# Fitting a nanobody to a DUF2007 protein

A leucine sits just where the target's N-terminal loop turns into helix, with an arginine on one side and a proline on the other. The target is a DUF2007 domain-containing protein from a Deltaproteobacteria bacterium, possibly a single domain of it, and the binder is a nanobody. Nothing here comes from an experiment: the structures and all effects on binding are computed predictions.

Target sequence: MAVIRLPEIEEIFTVLERLGVSREAVVIPLTKHDPGTARVLADERVEIVAPESATVAAWLPTLETLLRELLAGRAED

Starting nanobody: EVQLVESGGGLVQAGDSLRLSCTASGRTLSGSLVAWFRQAPGKEREFVSVIIFDNGSTDYADSVRGRFSISADSAKNTVYLQMNSLKPEDTAVYYCAVTKHIRYYGGYTASSYDHWGQGTQVTVSS

This is the structural model for those sequences.
């Protein structure tokens, strides 16, 4: 069972800052799960789950795409 | 449902060492982020150190880096803070805290943590 590391959390936060996503709007479970996801929870927060199969650094472009899709969907509502 | 108990505080002289313990009951610390915070009289709680229980990933406040060391013992469901080269400014109540989720500022603020111990007093005389 893979668990996220502190530097990896900071890498994720760097993407959030670039996209203008508030850290208060996000929750990151410590346990990694493939394929890695970003999804909106019932309370409107965004859950980000890092993958087991790739480093967080290698996954960040995918995370950015996922987040941009979520943000685009919310802006249209 | 998790209970955290800190121990190991006391009165020491500047330059001395102490080791604090934080033992959890009711739940394993596996899958958890565990941190030490401290609060001096009249001040807000401040971050001291953090560990990811399972993999030993750690970080420290700049004011304690190189002097304090955080570690975990999975068999005892316990986290330790080894405090070396203590200074009078380290005088505070030390609290341990735990969460299973990263929120806010990634474990560096008190608001990131779900459960807290009662605290243990450390007093460093000059």
């Amino acid at each position: 069972m893979a668990v996220i590391r502190l530097p990896e959390i900071e890498e994720i936060f760097t993407v959030l800052e670039r996209l203008g996503v508030s850290r208060e709007a996000v929750v990151i479970p410590l346990t990694k799960h493939d394929p890695g996801t970003a999804r909106v929870l019932a309370d409107e927060r965004v859950e980000i789950v890092a993958p087991e199969s790739a480093t967080v650094a290698a996954w960040l472009p995918t995370l950015e795409t996922l987040l941009r899709e979520l943000l685009a969907g919310r802006a249209e509502d | 449902e998790v209970q955290l108990v800190e121990s190991g505080g006391g009165l020491v002289q500047a330059g001395d060492s102490l080791r604090l313990s934080c033992t959890a009951s009711g739940r394993t610390l596996s899958g958890s982020l565990v941190a030490w915070f401290r609060q001096a009289p009249g001040k807000e709680r401040e971050f001291v150190s953090v560990i990811i229980f399972d993999n030993g990933s750690t970080d420290y406040a700049d004011s304690v880096r190189g002097r304090f060391s955080i570690s975990a013992d999975s068999a005892k469901n316990t986290v330790y803070l080894q405090m070396n080269s203590l200074k009078p400014e380290d005088t505070a109540v030390y609290y341990c805290a735990v969460t299973k989720h990263i929120r806010y500022y990634g474990g560096y603020t008190a608001s990131s943590y779900d459960h807290w111990g009662q605290g243990t007093q450390v007093t460093v005389s000059s």

Numbering runs sequentially along each chain and follows no antibody scheme. Every substitution is made in the running best, within its binding loops CDR1, CDR2 and CDR3.

## The CDR2 and CDR3 loops

The first step changes S to I at position 57, in CDR2. The starting design has no reliable placement on the target, so the serine has no contacts to describe. The substitution is expected to hurt and is dropped. The variant is not reliably placed either, which leaves no structural explanation.

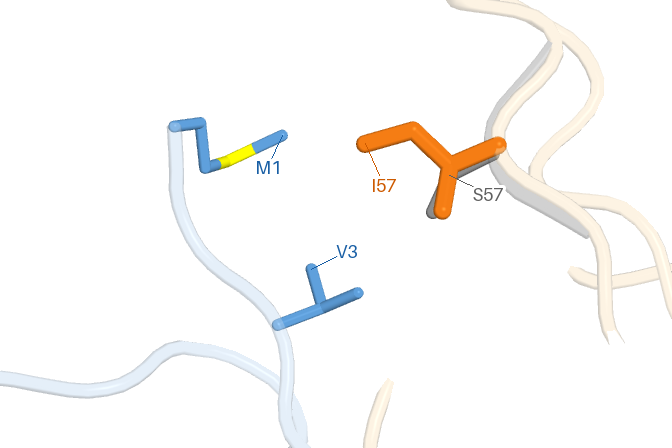
S to I at position 57, with the old side chain in gray laid onto the new pose, the new one in orange, and target M1 and V3 in blue. In every panel, a dashed line is a polar contact in that particular model; some don't hold up in repeat predictions, and the text doesn't count them.

Next come two substitutions in CDR3, H to Y at position 101 and I to A at position 102, again with no trustworthy contacts for the old residues. Together they are expected to help, and the variant becomes the running best. The nanobody now has a defined pose. Its Y101 rests on target P29, while its A102 packs against target I9 and forms a backbone-to-backbone hydrogen bond with target I28. Aromatic rings often sit well on proline, and a small alanine may let the two backbones approach closely, but this step cannot credit either change alone.

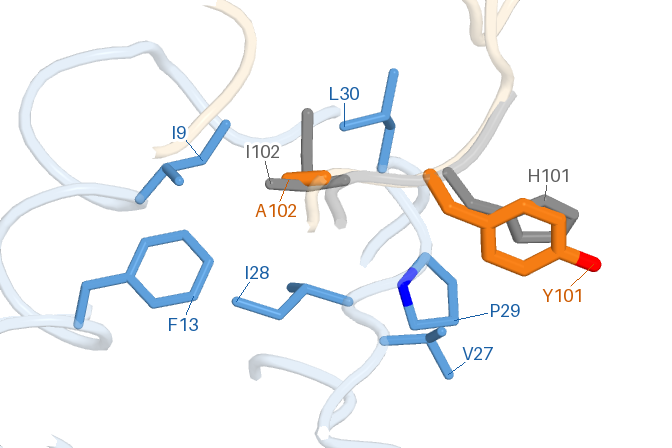
H to Y at position 101 and I to A at position 102, with target I9, F13 and V27 through L30.

Back in CDR2, the next step tries S to H at position 57. The serine now lies against target R5 and L6 and hydrogen bonds to the L6 backbone. Histidine is expected to hurt badly, so serine stays. The variant has no dependable pose, plausibly because a ring cannot fit where a short hydroxyl side chain reaches the target's main chain.

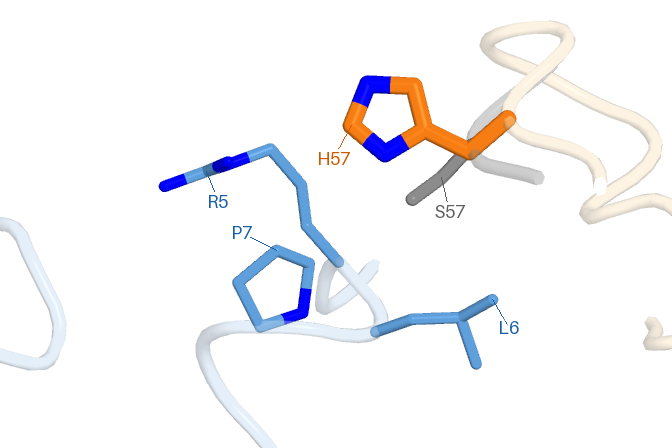
S to H at position 57, beside target R5, L6 and P7.

## Around target L6

Binder V50 also packs against target L6, and the next substitution is V to S at position 50. This is expected to hurt and is not kept. The serine makes no consistent target contact. Elsewhere, binder L33 leaves target L30 and binder N55 loses its hydrogen bonds to the backbone of target V3 and I4, although binder Y104 gains packing on target F13 and R23. Removing one hydrophobic support seems to shift the whole nanobody.

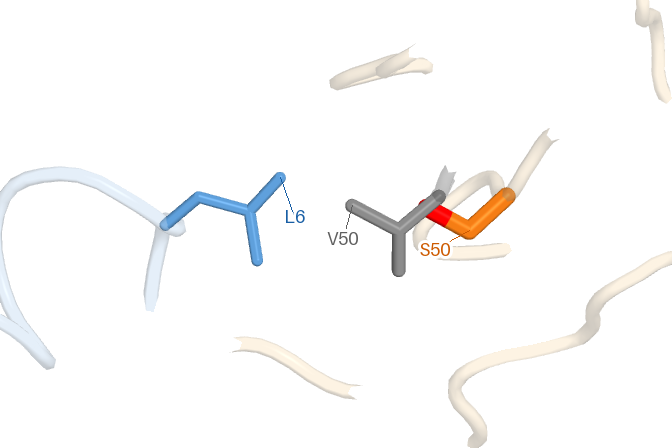
V to S at position 50, with target L6.

The same valine, still resting on target L6, is then changed from V to W at position 50. The prediction is that this hurts a great deal, and the nanobody can no longer be placed with confidence. Tryptophan is hydrophobic but probably too large. Taken with serine, it suggests a space suited to a modest nonpolar group, and valine remains.

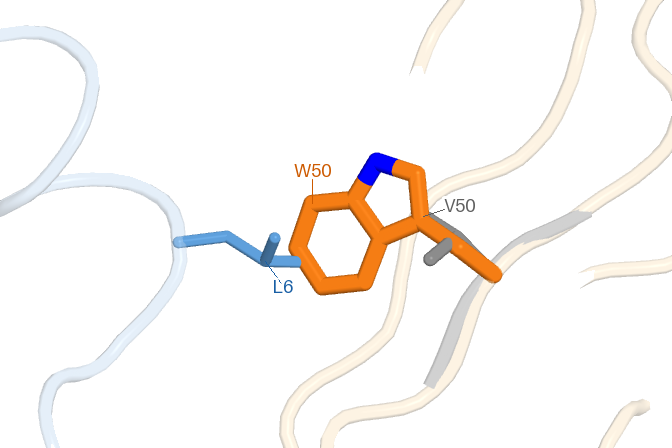
V to W at position 50, with target L6.

The following step changes T to L at position 58, where the threonine only grazes target L6. It is expected to help, and L58 joins the running best. Yet the leucine also just grazes that residue, and binder S57 stops packing against it. The contacts do not explain the gain.

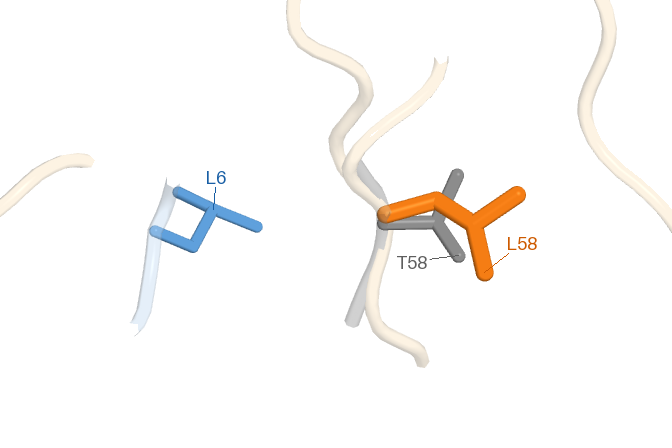
T to L at position 58, near target L6.

## The target loop from V26 to T31 and the N-terminal stretch

Binder A102 touches target I9 and pairs its backbone with target I28. Changing A to P at position 102 is expected to hurt severely, and alanine is retained. No credible pose remains. Proline lacks the amide hydrogen that a backbone donates to a hydrogen bond, and its ring restricts the chain's shape. Either feature could spoil the pairing.

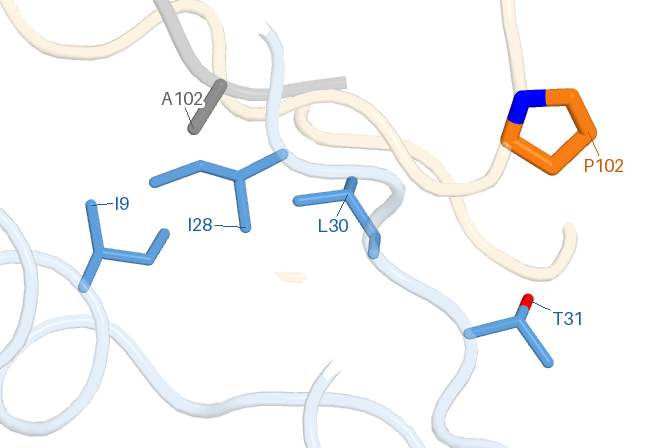
A to P at position 102, with target I9, I28, L30 and T31.

The next step combines S to W at position 32, in CDR1, with I to F at position 52, in CDR2. The serine brushes target L30, and the isoleucine sits against target R5 and L6. The pair is expected to do considerable harm and is discarded. The placement becomes uncertain, perhaps because the added aromatic bulk crowds the interface, though either substitution could be responsible.

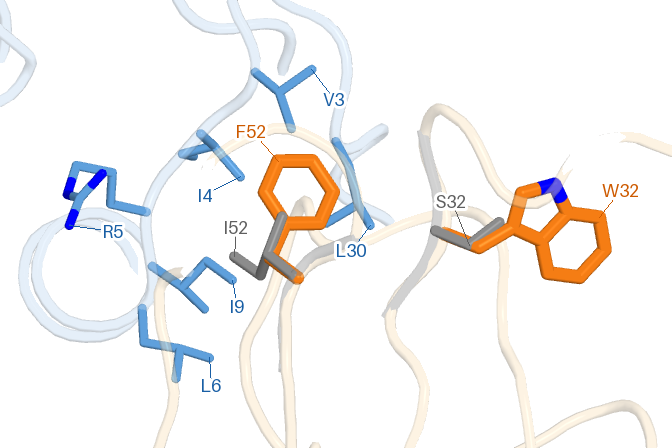
S to W at position 32 and I to F at position 52, with target V3 through L6, I9 and L30.

Two arginines then arrive together, S to R at position 57 and Y to R at position 101. The serine contacts target R5 and bonds to the backbone of target L6, while the tyrosine lies on target I28 and P29. This step is expected to hurt greatly, leaving the running best unchanged. Without a reliable pose, any reason is tentative. Long cationic side chains may suit neither spot, since one neighbors the target's own positive R5 and the other is nonpolar.

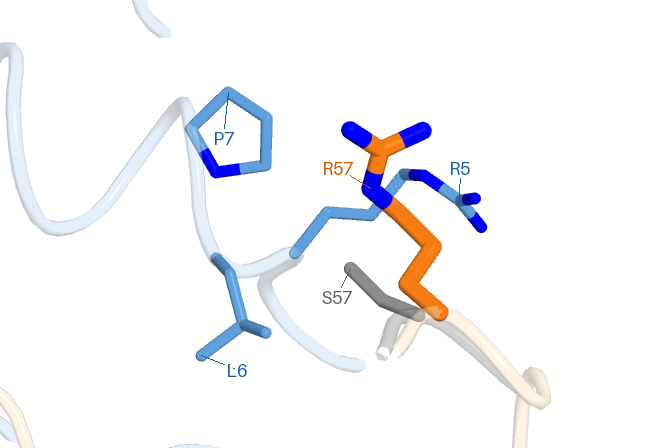
S to R at position 57, beside target R5, L6 and P7.

Another pair follows, S to L at position 32 and D to V at position 59. The old residues make only glancing contact, with target L30 and L6 respectively. These substitutions are expected to hurt badly, and neither is kept. The variant has no well-defined pose, a loss that such faint original contacts do not account for. A residue that hardly meets the target is not necessarily free to change.

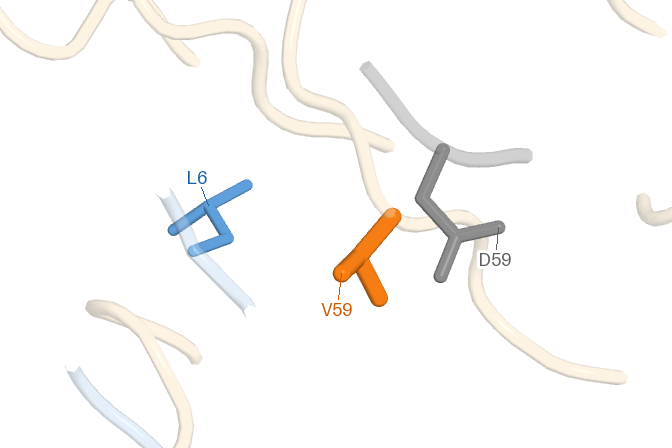
D to V at position 59, near target L6.

In CDR3, the next step makes K to R at position 100 and Y to Q at position 101. The lysine shares a main-chain hydrogen bond with target L30, and the tyrosine covers target I28 and P29. The combination is expected to hurt and is set aside. Binder R100 keeps the backbone bond, but Q101 packs on target V27 in place of the tyrosine's partners, and binder Y104 loses a backbone hydrogen bond to target R23. Losing the ring over the proline is a plausible cause, though the arginine may contribute.

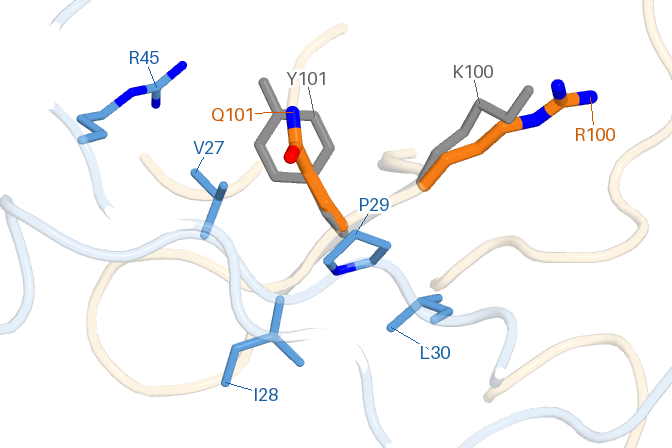
K to R at position 100 and Y to Q at position 101, with target V27 through L30 and R45.

At the target's N-terminal stretch, binder D54 rests against V3. The substitution D to E at position 54 keeps the charge and adds one methylene group. It is expected to hurt, so aspartate stays. The glutamate only skims target M1 and V3, which suggests that the shorter side chain fits this spot more closely.

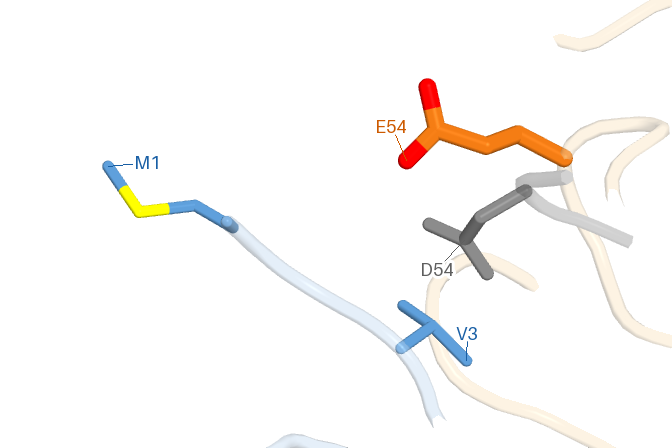
D to E at position 54, with target M1 and V3.

The alanine that touches target I9 and bonds to the backbone of target I28 is varied again, from A to G at position 102. Glycine is expected to hurt sharply and is dropped. The pose is no longer dependable. Glycine can still make backbone hydrogen bonds, but it has no methyl group for packing and makes a loop more flexible. Among the residues seen here, alanine may uniquely offer some packing and a suitable backbone without isoleucine's bulk.

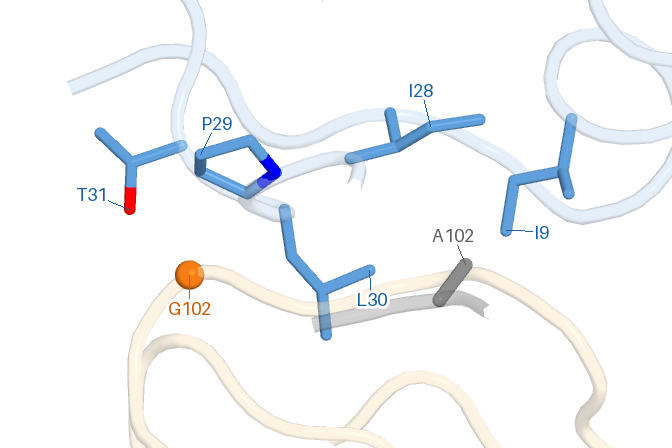
A to G at position 102, with target I9 and I28 through T31.

The next step pairs L to R at position 33 with R to I at position 103. The leucine packs against target L30, while the arginine lightly contacts target F13 and V26. Together they are expected to hurt a great deal, and the running best stands. The variant cannot be placed reliably. Putting a charge into a leucine-to-leucine contact is a likely cost, but its effect cannot be separated from that of the other change.

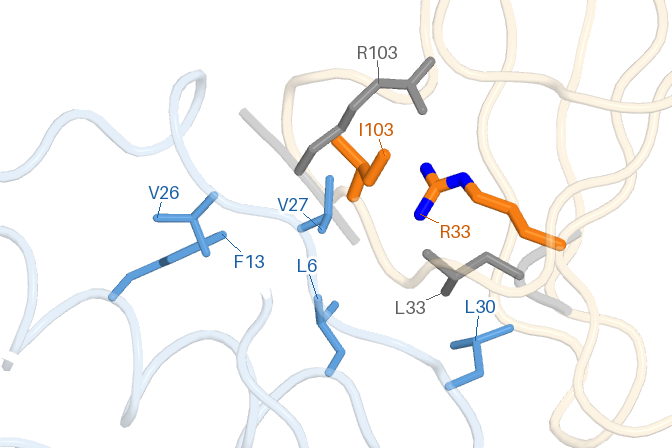
L to R at position 33 and R to I at position 103, with target L6, F13, V26, V27 and L30.

CDR2 then receives I to W at position 52 and S to E at position 57. Both old residues touch target R5; the isoleucine also packs on target L6, and the serine bonds to its backbone. The expected harm is large, and neither substitution carries forward. No convincing pose emerges. Glutamate might seem a natural partner for the target's arginine, but both replacements add bulk, and every larger residue tried at these positions has come in a design that fares worse. Space is probably tight.

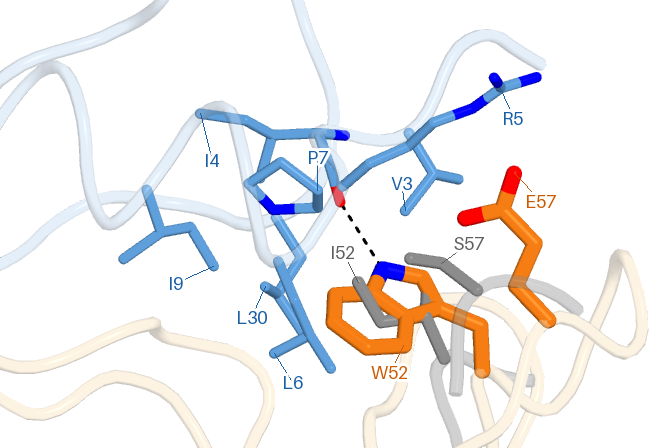
I to W at position 52 and S to E at position 57, with target V3 through P7, I9 and L30.

## The rim and center of the interface

In CDR1, binder G31 just reaches target L30 and T31. The substitution G to I at position 31 is expected to help, and it enters the running best. The isoleucine packs against target M1, while binder K100 loses its backbone hydrogen bond with target L30. The new hydrophobic contact may outweigh that loss, although chain ends are often mobile and contacts with them deserve caution.

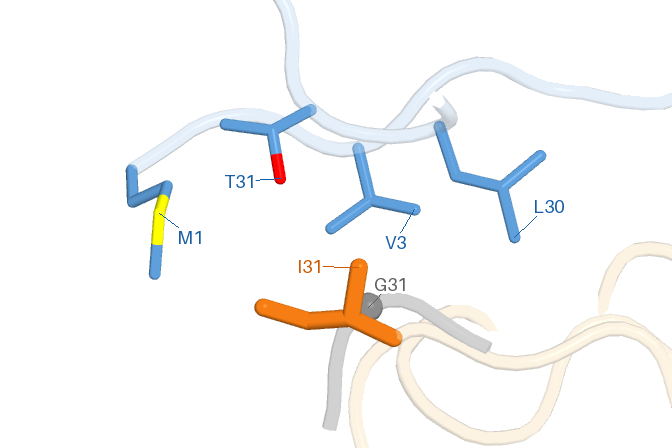
G to I at position 31, with target M1, V3, L30 and T31.

Binder S111, in CDR3, has no consistent contact with the target. Changing S to D at position 111 is expected to make little difference, and serine is kept. The aspartate finds no steady partner either, which fits a position outside the interface. Binder Y101 picks up packing on target I28, with no evident benefit.

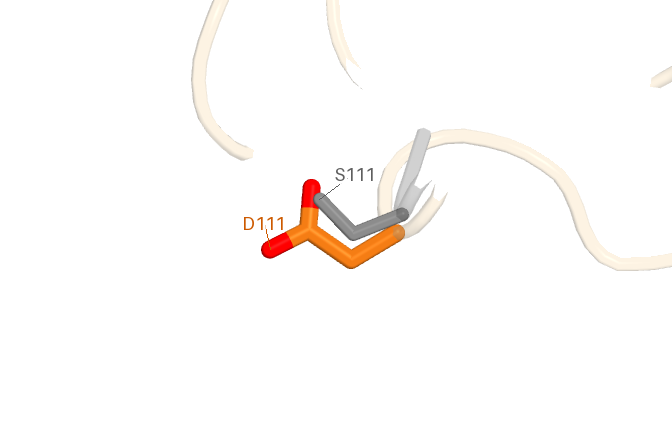
S to D at position 111, with no target residue close enough to draw.

The next substitution is I to S at position 52, where the isoleucine lies against target R5 and L6. It is expected to hurt severely, so isoleucine remains. The nanobody loses its defined placement, probably because serine cannot supply the same nonpolar surface. The aromatic replacements also fared poorly, albeit alongside other changes, so a medium-sized hydrophobic residue seems to fit best.

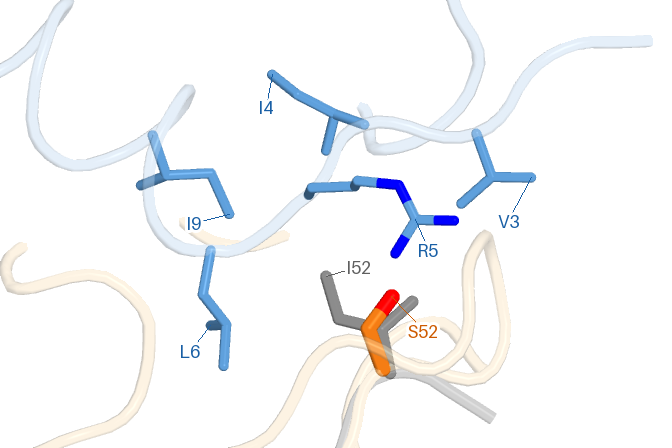
I to S at position 52, with target V3 through L6 and I9.

Binder K100 by now only brushes target L30. With K to T at position 100, predicted binding is essentially unchanged, and the running best keeps its lysine. Threonine makes the same faint contact, suggesting that this side chain contributes little.

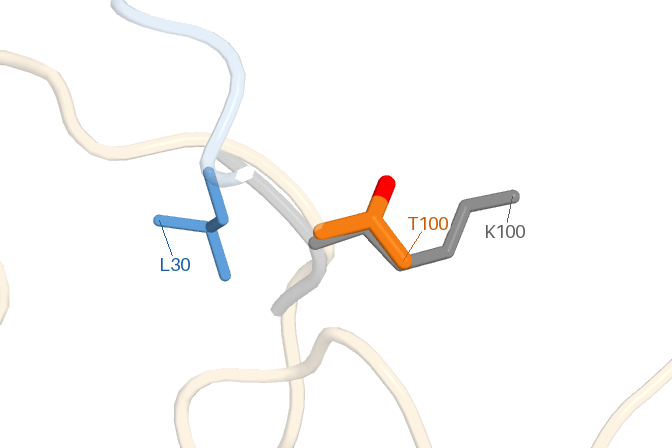
K to T at position 100, beside target L30.

## The whole interface

The best design overall carries G to I at position 31, T to L at position 58, H to Y at position 101 and I to A at position 102. Together these are expected to help greatly relative to the start, and the interface is predicted with confidence.

Final nanobody: EVQLVESGGGLVQAGDSLRLSCTASGRTLSISLVAWFRQAPGKEREFVSVIIFDNGSLDYADSVRGRFSISADSAKNTVYLQMNSLKPEDTAVYYCAVTKYARYYGGYTASSYDHWGQGTQVTVSS

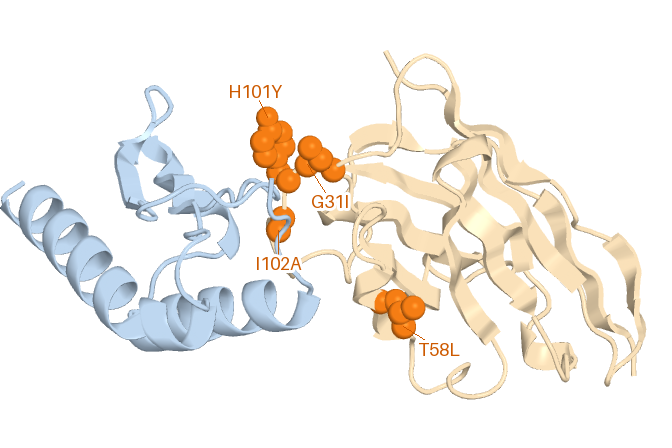
The final complex, with the target in pale blue, the binder in pale orange and the side chains that differ from the start as orange spheres.

The predictions favor a binder that holds two stretches of this target through close nonpolar packing and hydrogen bonds to its backbone. At the N-terminal stretch, they favor medium-sized aliphatic side chains at binder V50 and I52 against target L6. Short polar residues complete that grip: binder D54 rests on target V3, binder N55 bonds to the backbone of target V3 and I4, and binder S57 bonds to that of target L6. Leucine is preferred to threonine at binder position 58, for no visible reason.

Along the second stretch, the favored arrangement puts an aromatic ring at binder position 101, over target V27 and P29, and alanine at position 102, touching target I9 and pairing with the backbone of target I28. Hydrophobic I31 and L33 in CDR1 cover target M1 and L30 respectively. Binder Y104 and Y105 extend the interface to target R23, with Y104 also on target E24, though neither is varied here. Binder R103 sits near the like-charged target R45, a possible cost that no step isolates.

The predictions argue against enlarging binder positions 50, 52, 54 or 57, putting serine at 50 or 52, and placing glycine or proline at 102. Less certainly, since the evidence comes from paired changes, they disfavor bulk at 32, charge at 33 and loss of the ring at 101. Positions 100 and 111 appear to leave the most room for variation.